# Fitting an antibody to a CENP-V/GFA domain

How do you grip a surface where acidic and basic side chains lie among prolines, an aromatic ring and stretches of open backbone? Covering the nonpolar parts is favorable, but a polar group taken out of water needs a new partner. That is the problem posed by this loop-rich site on a CENP-V/GFA domain-containing protein from Mesorhizobium. Every structure and every effect on binding we discuss is computed, not measured.

Here is the target: MRGRCLCGAIAFEVDGPAQACVVCHCESCRRQCSAPMTTYIGVLDGQWRWLGKPPKVFNSSPGVERTFCDCCGSPLSFRSKNMSGVMHFFAAAMAEPEKFAPTLHVAFEEKLPWLELADGLPTRFGPDYTKG

And here is our starting antibody Fv: VH: EVQLQQSGAELVRPGSSVKISCKGSGYNFAKAIINWVKQRPGQGLEWIGQIDTKNDDTNYNGKFKGKATLTADKSSSTAYMQLSSLTSEDSAVYFCASWYALNGTLAIFWGQGTSVTVSS VL: DIVLTQSPASLTVSLGQRATISCRASESLTFDGKNYLHWYQQKPGQPPKLLIYRGSTLQSGIPARFSGSGSRTDFTLTINPVEADDVATYYCQQYYTSHLTFGGGTKLEIK

Here is the predicted structure of the unmutated complex.
């Protein structure tokens, strides 16, 4: 399955099943995407690759890398040392985003108070869904 | 004013079960995550698990799977924890704590604690 | 599980002095500048009381003589000046993961 930035200069491919699909309310993801919340998929290393030009990398804090297209600005992914072995692609960048329905909310304590979601999904506090 | 009122102390026999209640008031109970914490005499705090009051989703510390069962009743704004197959190791004070998301921050409110004493 | 190691296990200070309590995590509790760690005060027979959230933010109603600092794996609770009402056990607690863990506690006494 494939995703891309807005201009198409950067694409990526995912060969394996997503380990997770989540709604993230954390401030960092909101700022990276300039959005009230984001969705992303977790993919094991070895089951994803970049296509086309490599993305630009921003080290937002020690052990956290966030990628984007330096041609069009599209945010694409993040990874964290605390979530070892997993890349996180923003699900809205996938060619068929409707196939990546989230199953979990994370960093729910950081949700904007005016955002109302009626999905009934489980909620978790804190950013790291991989250890719980 | 936010309040969590827990049920009273329990004196029970080994092998039995006990059900502790935690009633919330003064906030939107249906938007809370209720955490349960164990504290044995003279010891620290140990997380048992949590329940999302909106959809009854639970997440347990593996040490307490099979020991603790968490439920909630939105209509009465009450969370419950049942402890089964009680032994002397289960004698402790048990706290509920409501974790409630508020304006991009986390509000945490604690119940007063419920003492459970398992004796023969 | 993320292990939290508090030091010292007990601390005796004079009234008006500075008390410093350390919490060290087995993994970083910092994600993009936010610290996923709380500090609690607990007196005998009472529930824990939230003092500091997110490593350094003072909870409403808590005196300014309490402060929190640190990041990543090393966090500090400072009480300055220590008052008689501060005799208690202090716990750090992480919520970086959904499996919450607590430090072992630090008992503060006044000499």
């Amino acid at each position: 399955m494939r995703g891309r930035c807005l201009c198409g200069a950067i694409a990526f491919e995912v060969d394996g099943p997503a380990q997770a699909c989540v709604v993230c309310h954390c401030e960092s993801c909101r700022r990276q995407c300039s959005a009230p919340m984001t969705t992303y998929i977790g993919v094991l290393d070895g089951q994803w690759r970049w296509l086309g030009k490599p993305p630009k990398v921003f080290n937002s804090s020690p052990g956290v890398e966030r990628t984007f297209c330096d041609c069009c600005g599209s945010p694409l992914s993040f990874r964290s040392k605390n979530m070892s072995g997993v890349m996180h692609f923003f699900a809205a960048a996938m060619a068929e985003p409707e196939k990546f329905a989230p199953t979990l909310h994370v960093a729910f304590e950081e949700k904007l108070p005016w955002l109302e979601l009626a999905d009934g999904l489980p909620t978790r506090f804190g950013p790291d869904y991989t250890k719980g | 004013e936010v309040q969590l009122q827990q049920s009273g102390a329990e004196l029970v026999r080994p092998g039995s079960s006990v059900k502790i209640s935690c009633k919330g008031s003064g906030y939107n109970f249906a938007k809370a995550i209720i955490n349960w914490v164990k504290q044995r005499p003279g010891q620290g705090l140990e997380w048992i698990g949590q329940i999302d009051t909106k959809n009854d989703d639970t997440n347990y510390n593996g040490k307490f799977k099979g020991k603790a069962t968490l439920t909630a009743d939105k209509s009465s704004s009450t969370a419950y924890m049942q402890l089964s197959s009680l032994t002397s190791e289960d004698s402790a004070v048990y706290f509920c704590a409501s974790w409630y998301a508020l304006n991009g921050t986390l509000a945490i409110f604690w119940g007063q604690g419920t003492s459970v004493t398992v004796s023969s | 599980d993320i292990v939290l190691t508090q030091s010292p296990a007990s601390l005796t200070v004079s009234l008006g002095q500075r008390a410093t309590i350390s919490c060290r995590a087995s993994e970083s509790l910092t994600f993009d500048g936010k610290n996923y760690l709380h500090w609690y005060q607990q007196k005998p027979g009472q529930p824990p009381k939230l003092l500091i959230y997110r490593g350094s933010t003072l909870q409403s109603g808590i005196p300014a003589r309490f402060s929190g600092s640190g990041s990543r794996t090393d966090f500090t609770l400072t009480i300055n000046p220590v008052e008689a009402d501060d005799v208690a056990t202090y716990y750090c607690q992480q919520y970086y993961t959904s499996h919450l863990t607590f430090g072992g506690g630090t008992k503060l006494e006044i000499k």

Residues are numbered sequentially along each chain, with the antibody's labelled VH or VL. Each trial edits the best design so far, which we call the baseline.

## Trial 1: VL T97Y

We begin in CDR-L3 with VL T97Y, and predicted binding is about the same. Threonine rests against target D128 and K131, and so does tyrosine. The larger side chain finds no new partner, and we keep threonine.

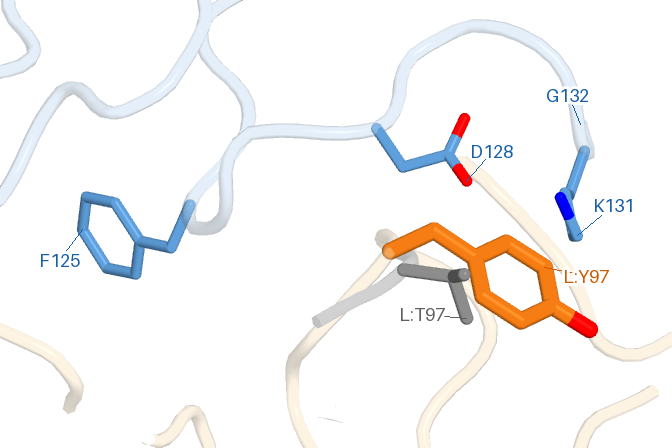
VL T97Y, with the old side chain gray, the new one orange, and target F125, D128, K131 and G132 blue. Dashes in these pictures mark polar contacts in a single prediction; some don't hold up in repeat predictions, and the text doesn't count them.

## Trial 2: VH I33L and L106R

Pair VH I33L in CDR-H1 with VH L106R in CDR-H3, and we get a predicted loss. The new leucine keeps target F125 and adds F108. At VH 106, leucine lay against target E109 and F125, whereas arginine only hydrogen bonds to the E109 backbone.

Elsewhere, VL L100 reaches target F125, but other contacts go, including the backbone hydrogen bond from VL S28 to target N82. Trading a nonpolar contact for a charged group may be costly, though this trial alone cannot separate the edits.

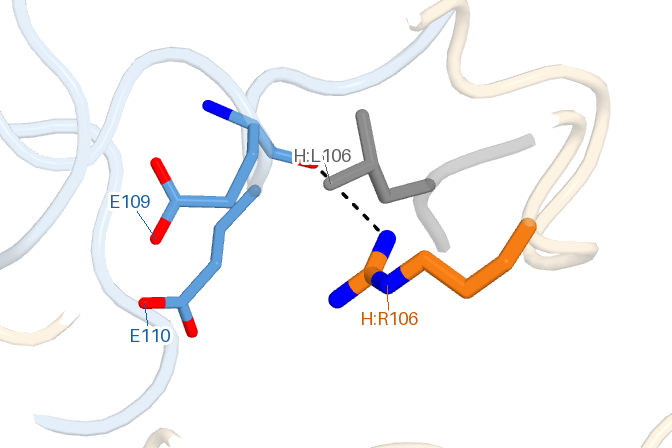
VH L106R beside target E109 and E110, with the old binder laid onto the new pose.

## Trial 3: VL H99N

VL H99N, in CDR-L3, leaves the prediction essentially level. Histidine sits against target G132, while the smaller asparagine only grazes K131 and G132. That ring contact apparently matters little, and the baseline stands.

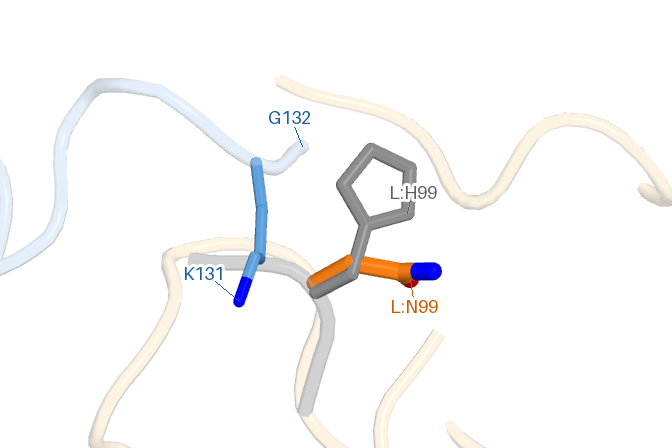
VL H99N with target K131 and G132.

## Trial 4: VH W99L and N103Y

With VH W99L and N103Y together in CDR-H3, the design is expected to be a weaker binder. Leucine still meets target F125, as tryptophan did. Tyrosine settles against target L112 and P113, where asparagine only brushed P113. Meanwhile, VL F31 loses target F78 and VL Y95 loses target F125. The new packing may not repay those losses, but we cannot blame either edit alone.

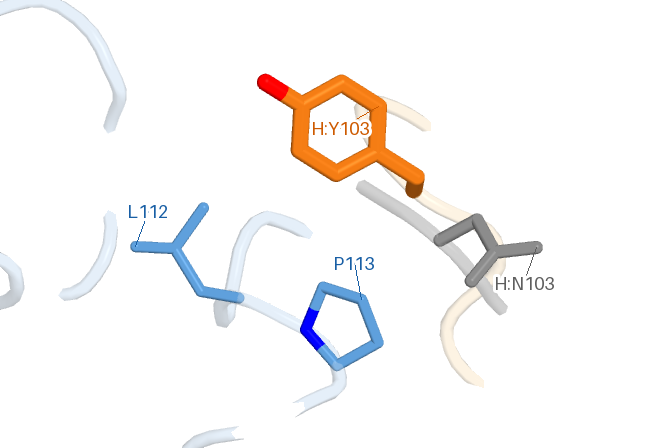
VH N103Y with target L112 and P113.

## Trial 5: VH I33L

Now take VH I33L by itself: there is no appreciable predicted change. Either isomer lies against target F125, and isoleucine stays. This suggests that the loss in trial 2 comes from VH L106R, alone or in combination with this edit.

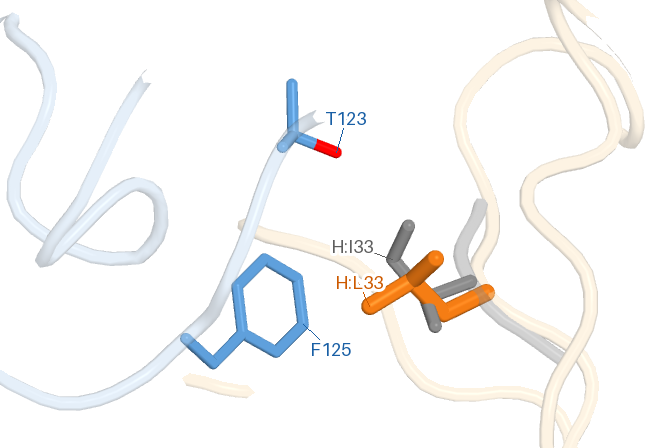
VH I33L with target T123 and F125.

## Trial 6: VH W99F and Y100M

Back in CDR-H3, VH W99F with Y100M brings a predicted gain. Phenylalanine takes over tryptophan's contact with target F125, and methionine lightly touches the same residue, where tyrosine had no steady partner.

Recall the leucine in trial 4. A compact aromatic ring at VH 99 may fit target F125 better than either a bulky indole or an aliphatic chain, but each trial includes a second edit, so the credit is uncertain. Both VH F99 and M100 enter the baseline.

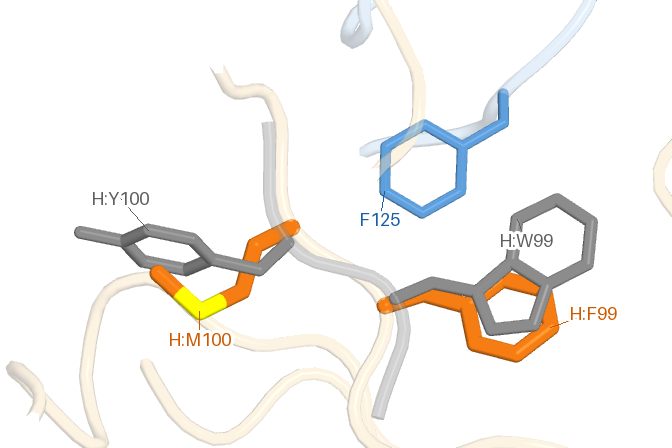
VH W99F and Y100M with target F125.

## Trial 7: VL F31L

The design carrying VL F31L, in CDR-L1, is expected to be a stronger binder. Phenylalanine contacted target V64, F78 and P127; leucine keeps V64 and P127 and exchanges F78 for S28. VL D32 now also packs against target S60, and framework residue VL R72 against target P62.

Perhaps the smaller side chain lets the loop seat more snugly. There are apparent costs, since VL K34 loses its packing with target E27, and VL E27 approaches the like charge of target D128. We carry the leucine forward.

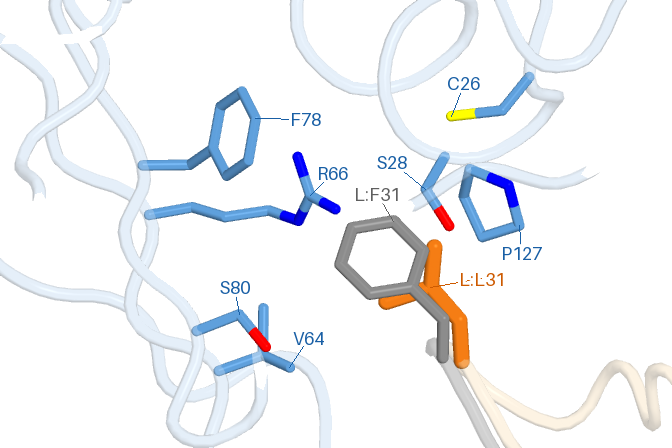
VL F31L among target C26, S28, V64, R66, F78, S80 and P127.

## Trial 8: VL Y96I

VL Y96I, in CDR-L3, produces a large predicted loss. Tyrosine spans target N82, P127 and D128. Isoleucine preserves the backbone hydrogen bond to D128, but packs against P127 alone. VL E27 also loses its packing and salt bridge with target K131, although it moves clear of D128.

New contacts from VH D52 to the target T123 backbone and from VH L106 to target E109 do not compensate. A short, branched side chain probably cannot cover what the flat ring does.

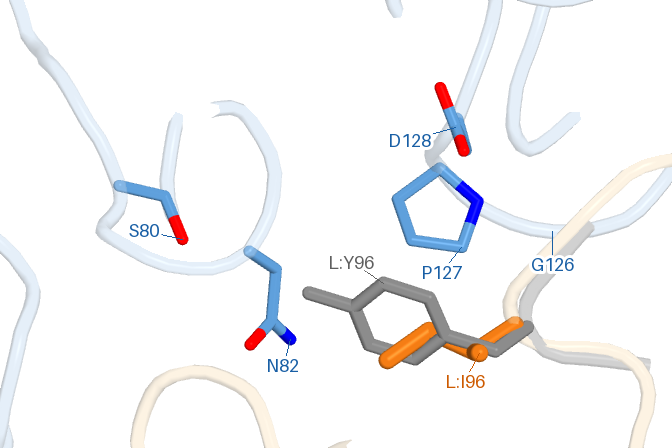
VL Y96I with target S80, N82, G126, P127 and D128.

## Trial 9: VH G104Q

Next comes VH G104Q in CDR-H3, and predicted binding holds steady. Glycine skims target E109 and E110. Glutamine extends that reach to R30 and K111 through P113, but all of these contacts are faint, which may be why they add nothing. Glycine remains.

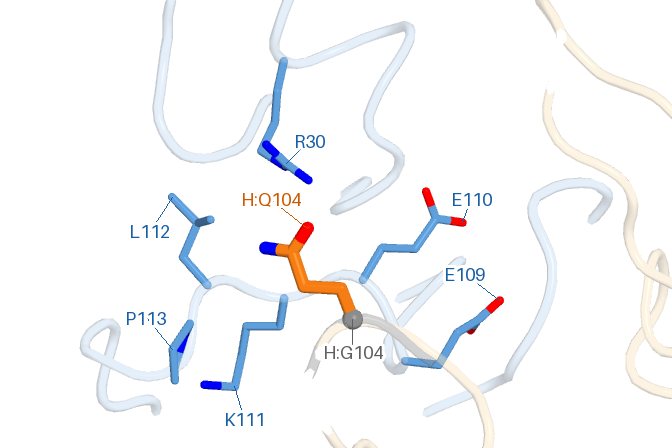
VH G104Q with target R30 and E109 through P113.

## Trial 10: VL S98A

Removing a hydroxyl in CDR-L3 with VL S98A makes little predicted difference. Serine and alanine both lean on target R124, so the hydroxyl seems dispensable. The baseline is unchanged.

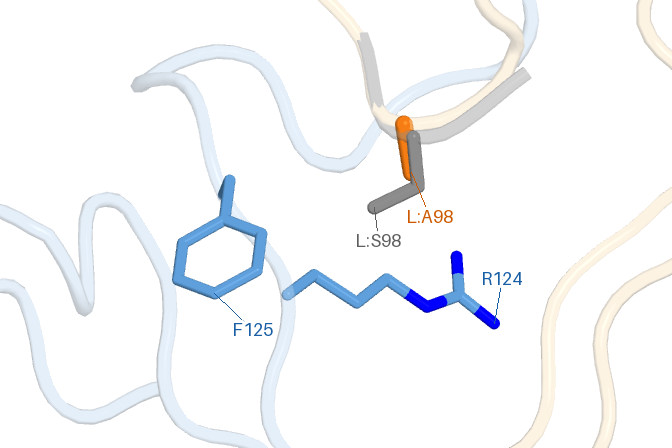
VL S98A with target R124 and F125.

## Trial 11: VL Y96H

What about VL Y96H? We expect a weaker binder, though the drop is smaller than with isoleucine. Histidine retains tyrosine's packing against target N82, P127 and D128, keeps the backbone hydrogen bond, and adds a hydrogen bond to N82.

So the contacts do not explain the loss. One reading that fits both replacements is that a flat ring helps here, and tyrosine's larger, less polar ring helps more. Tyrosine stays.

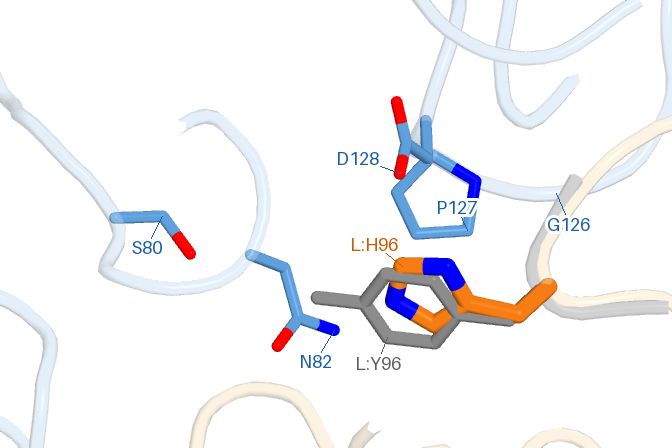
VL Y96H with target S80, N82, G126, P127 and D128.

## Trial 12: VL L29V

Shortening a CDR-L1 side chain with VL L29V gives a predicted gain. Neither leucine nor valine makes lasting contact with the target, but VL K34 recovers its packing against target E27. The effect is presumably indirect, perhaps through the shape of the loop. Valine joins the baseline.

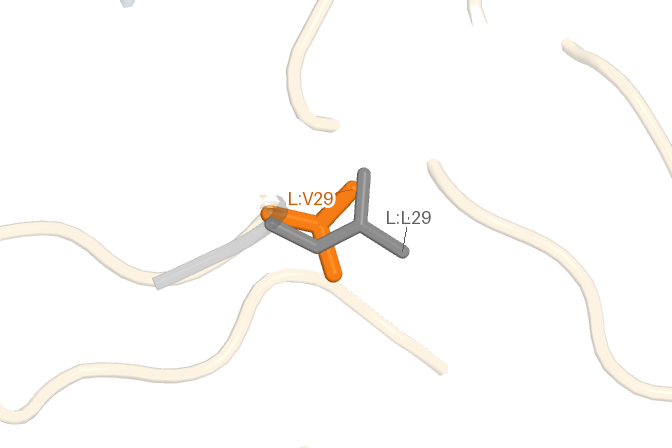
VL L29V, with no target residue near enough to draw.

## Trial 13: VL E27F

In the same loop, VL E27F is expected to make a much weaker binder. Glutamate lies along target K131 and forms a salt bridge with it, while phenylalanine finds no stable partner.

Further along, VL L31 loses target V64, VL D32 loses its backbone hydrogen bond to target S61, and VL K34 no longer packs against target E27. The charge pair may help hold this whole loop in position, and we keep glutamate.

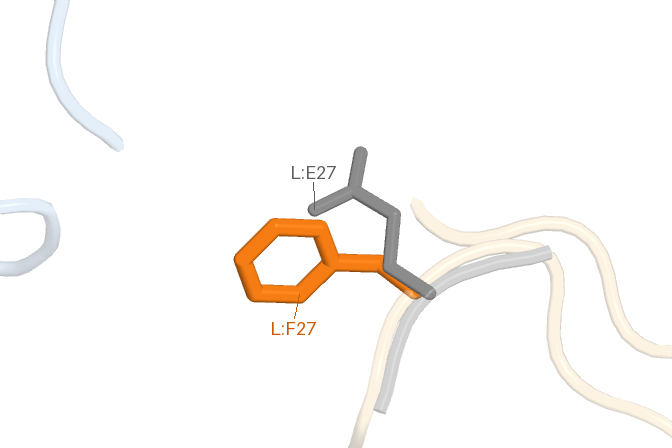
VL E27F, with the old binder laid onto the new pose and no target residue near enough to draw.

## Trial 14: VH L102K

VH L102K puts a positive charge in CDR-H3, with neither a gain nor a loss predicted. Neither side chain engages the target steadily, which probably explains the tolerance. VL D32 loses its backbone hydrogen bond to target S61, at no evident cost. The edit is not retained.

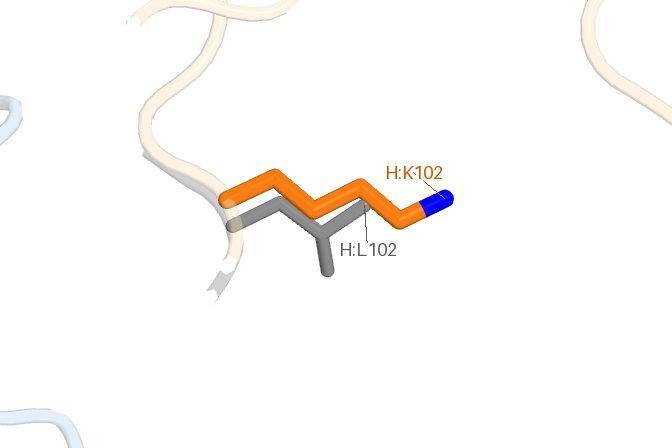
VH L102K, with no target residue within drawing range.

## Trial 15: VH G104Q and VL Q59E

Combine VH G104Q with VL Q59E in CDR-L2, and predicted binding is about equal to the baseline's. Where glycine made only glancing contact, glutamine now hydrogen bonds to target R30 and the K111 backbone and rests against E110. VL 59 has no steady target contact in either form. The new hydrogen bonds may merely replace bonds to water, and neither edit is kept.

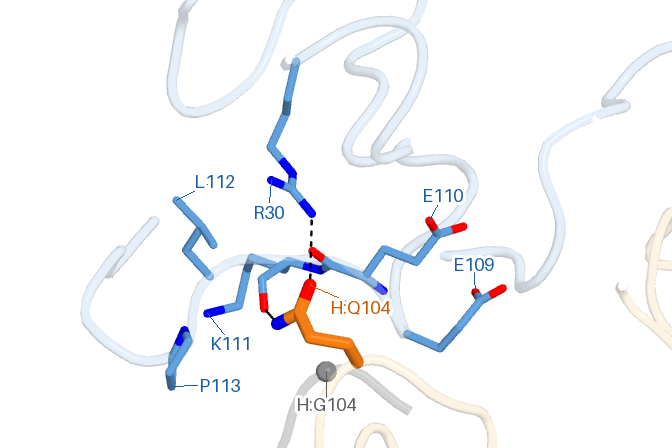
VH G104Q with target R30 and E109 through P113.

## What this target wants

The best design carries VH W99F and Y100M with VL L29V and F31L. It shows a large predicted gain over the start, and its modelled interface is moderately confident.

Here is its sequence: VH: EVQLQQSGAELVRPGSSVKISCKGSGYNFAKAIINWVKQRPGQGLEWIGQIDTKNDDTNYNGKFKGKATLTADKSSSTAYMQLSSLTSEDSAVYFCASFMALNGTLAIFWGQGTSVTVSS VL: DIVLTQSPASLTVSLGQRATISCRASESVTLDGKNYLHWYQQKPGQPPKLLIYRGSTLQSGIPARFSGSGSRTDFTLTINPVEADDVATYYCQQYYTSHLTFGGGTKLEIK

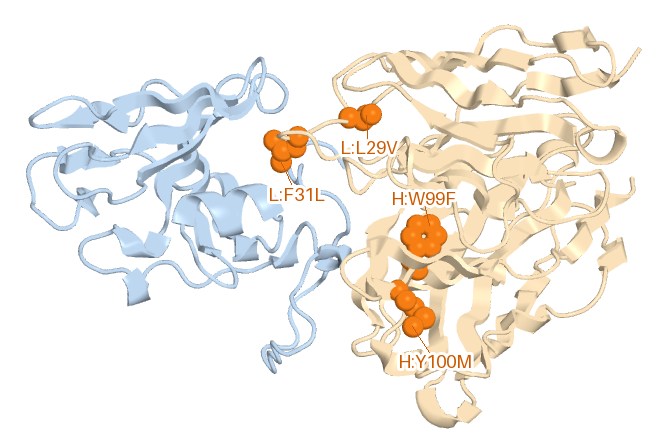
The final complex, with the target pale blue, the binder pale orange, and side chains that differ from the start as orange spheres.

So what do the predictions favor? First, nonpolar cover for target F125: aliphatic side chains at VH 33 and 106, and phenylalanine at VH 99 together with methionine at VH 100. Second, a close fit around target P127, with tyrosine at VL 96, leucine over phenylalanine at VL 31, and valine supporting the loop at VL 29.

Third, they favor matched charges, most clearly VL E27 opposite target K131. The model also pairs VL D32 with target R66, VL K34 with target E27 and E110, and VH D57 with target R124. Hydrogen bonds join VL Y36 to target E110 and VH D52 to target T123. Of these antibody residues, only VL E27 is tested by an edit.

The predictions argue against removing that acid, shrinking the ring at VL 96 and, less certainly, placing arginine at VH 106 or combining VH L99 with Y103. Extra polar contacts from VH 104 bring no predicted benefit, so the fit of the existing contacts appears to matter more than adding new ones.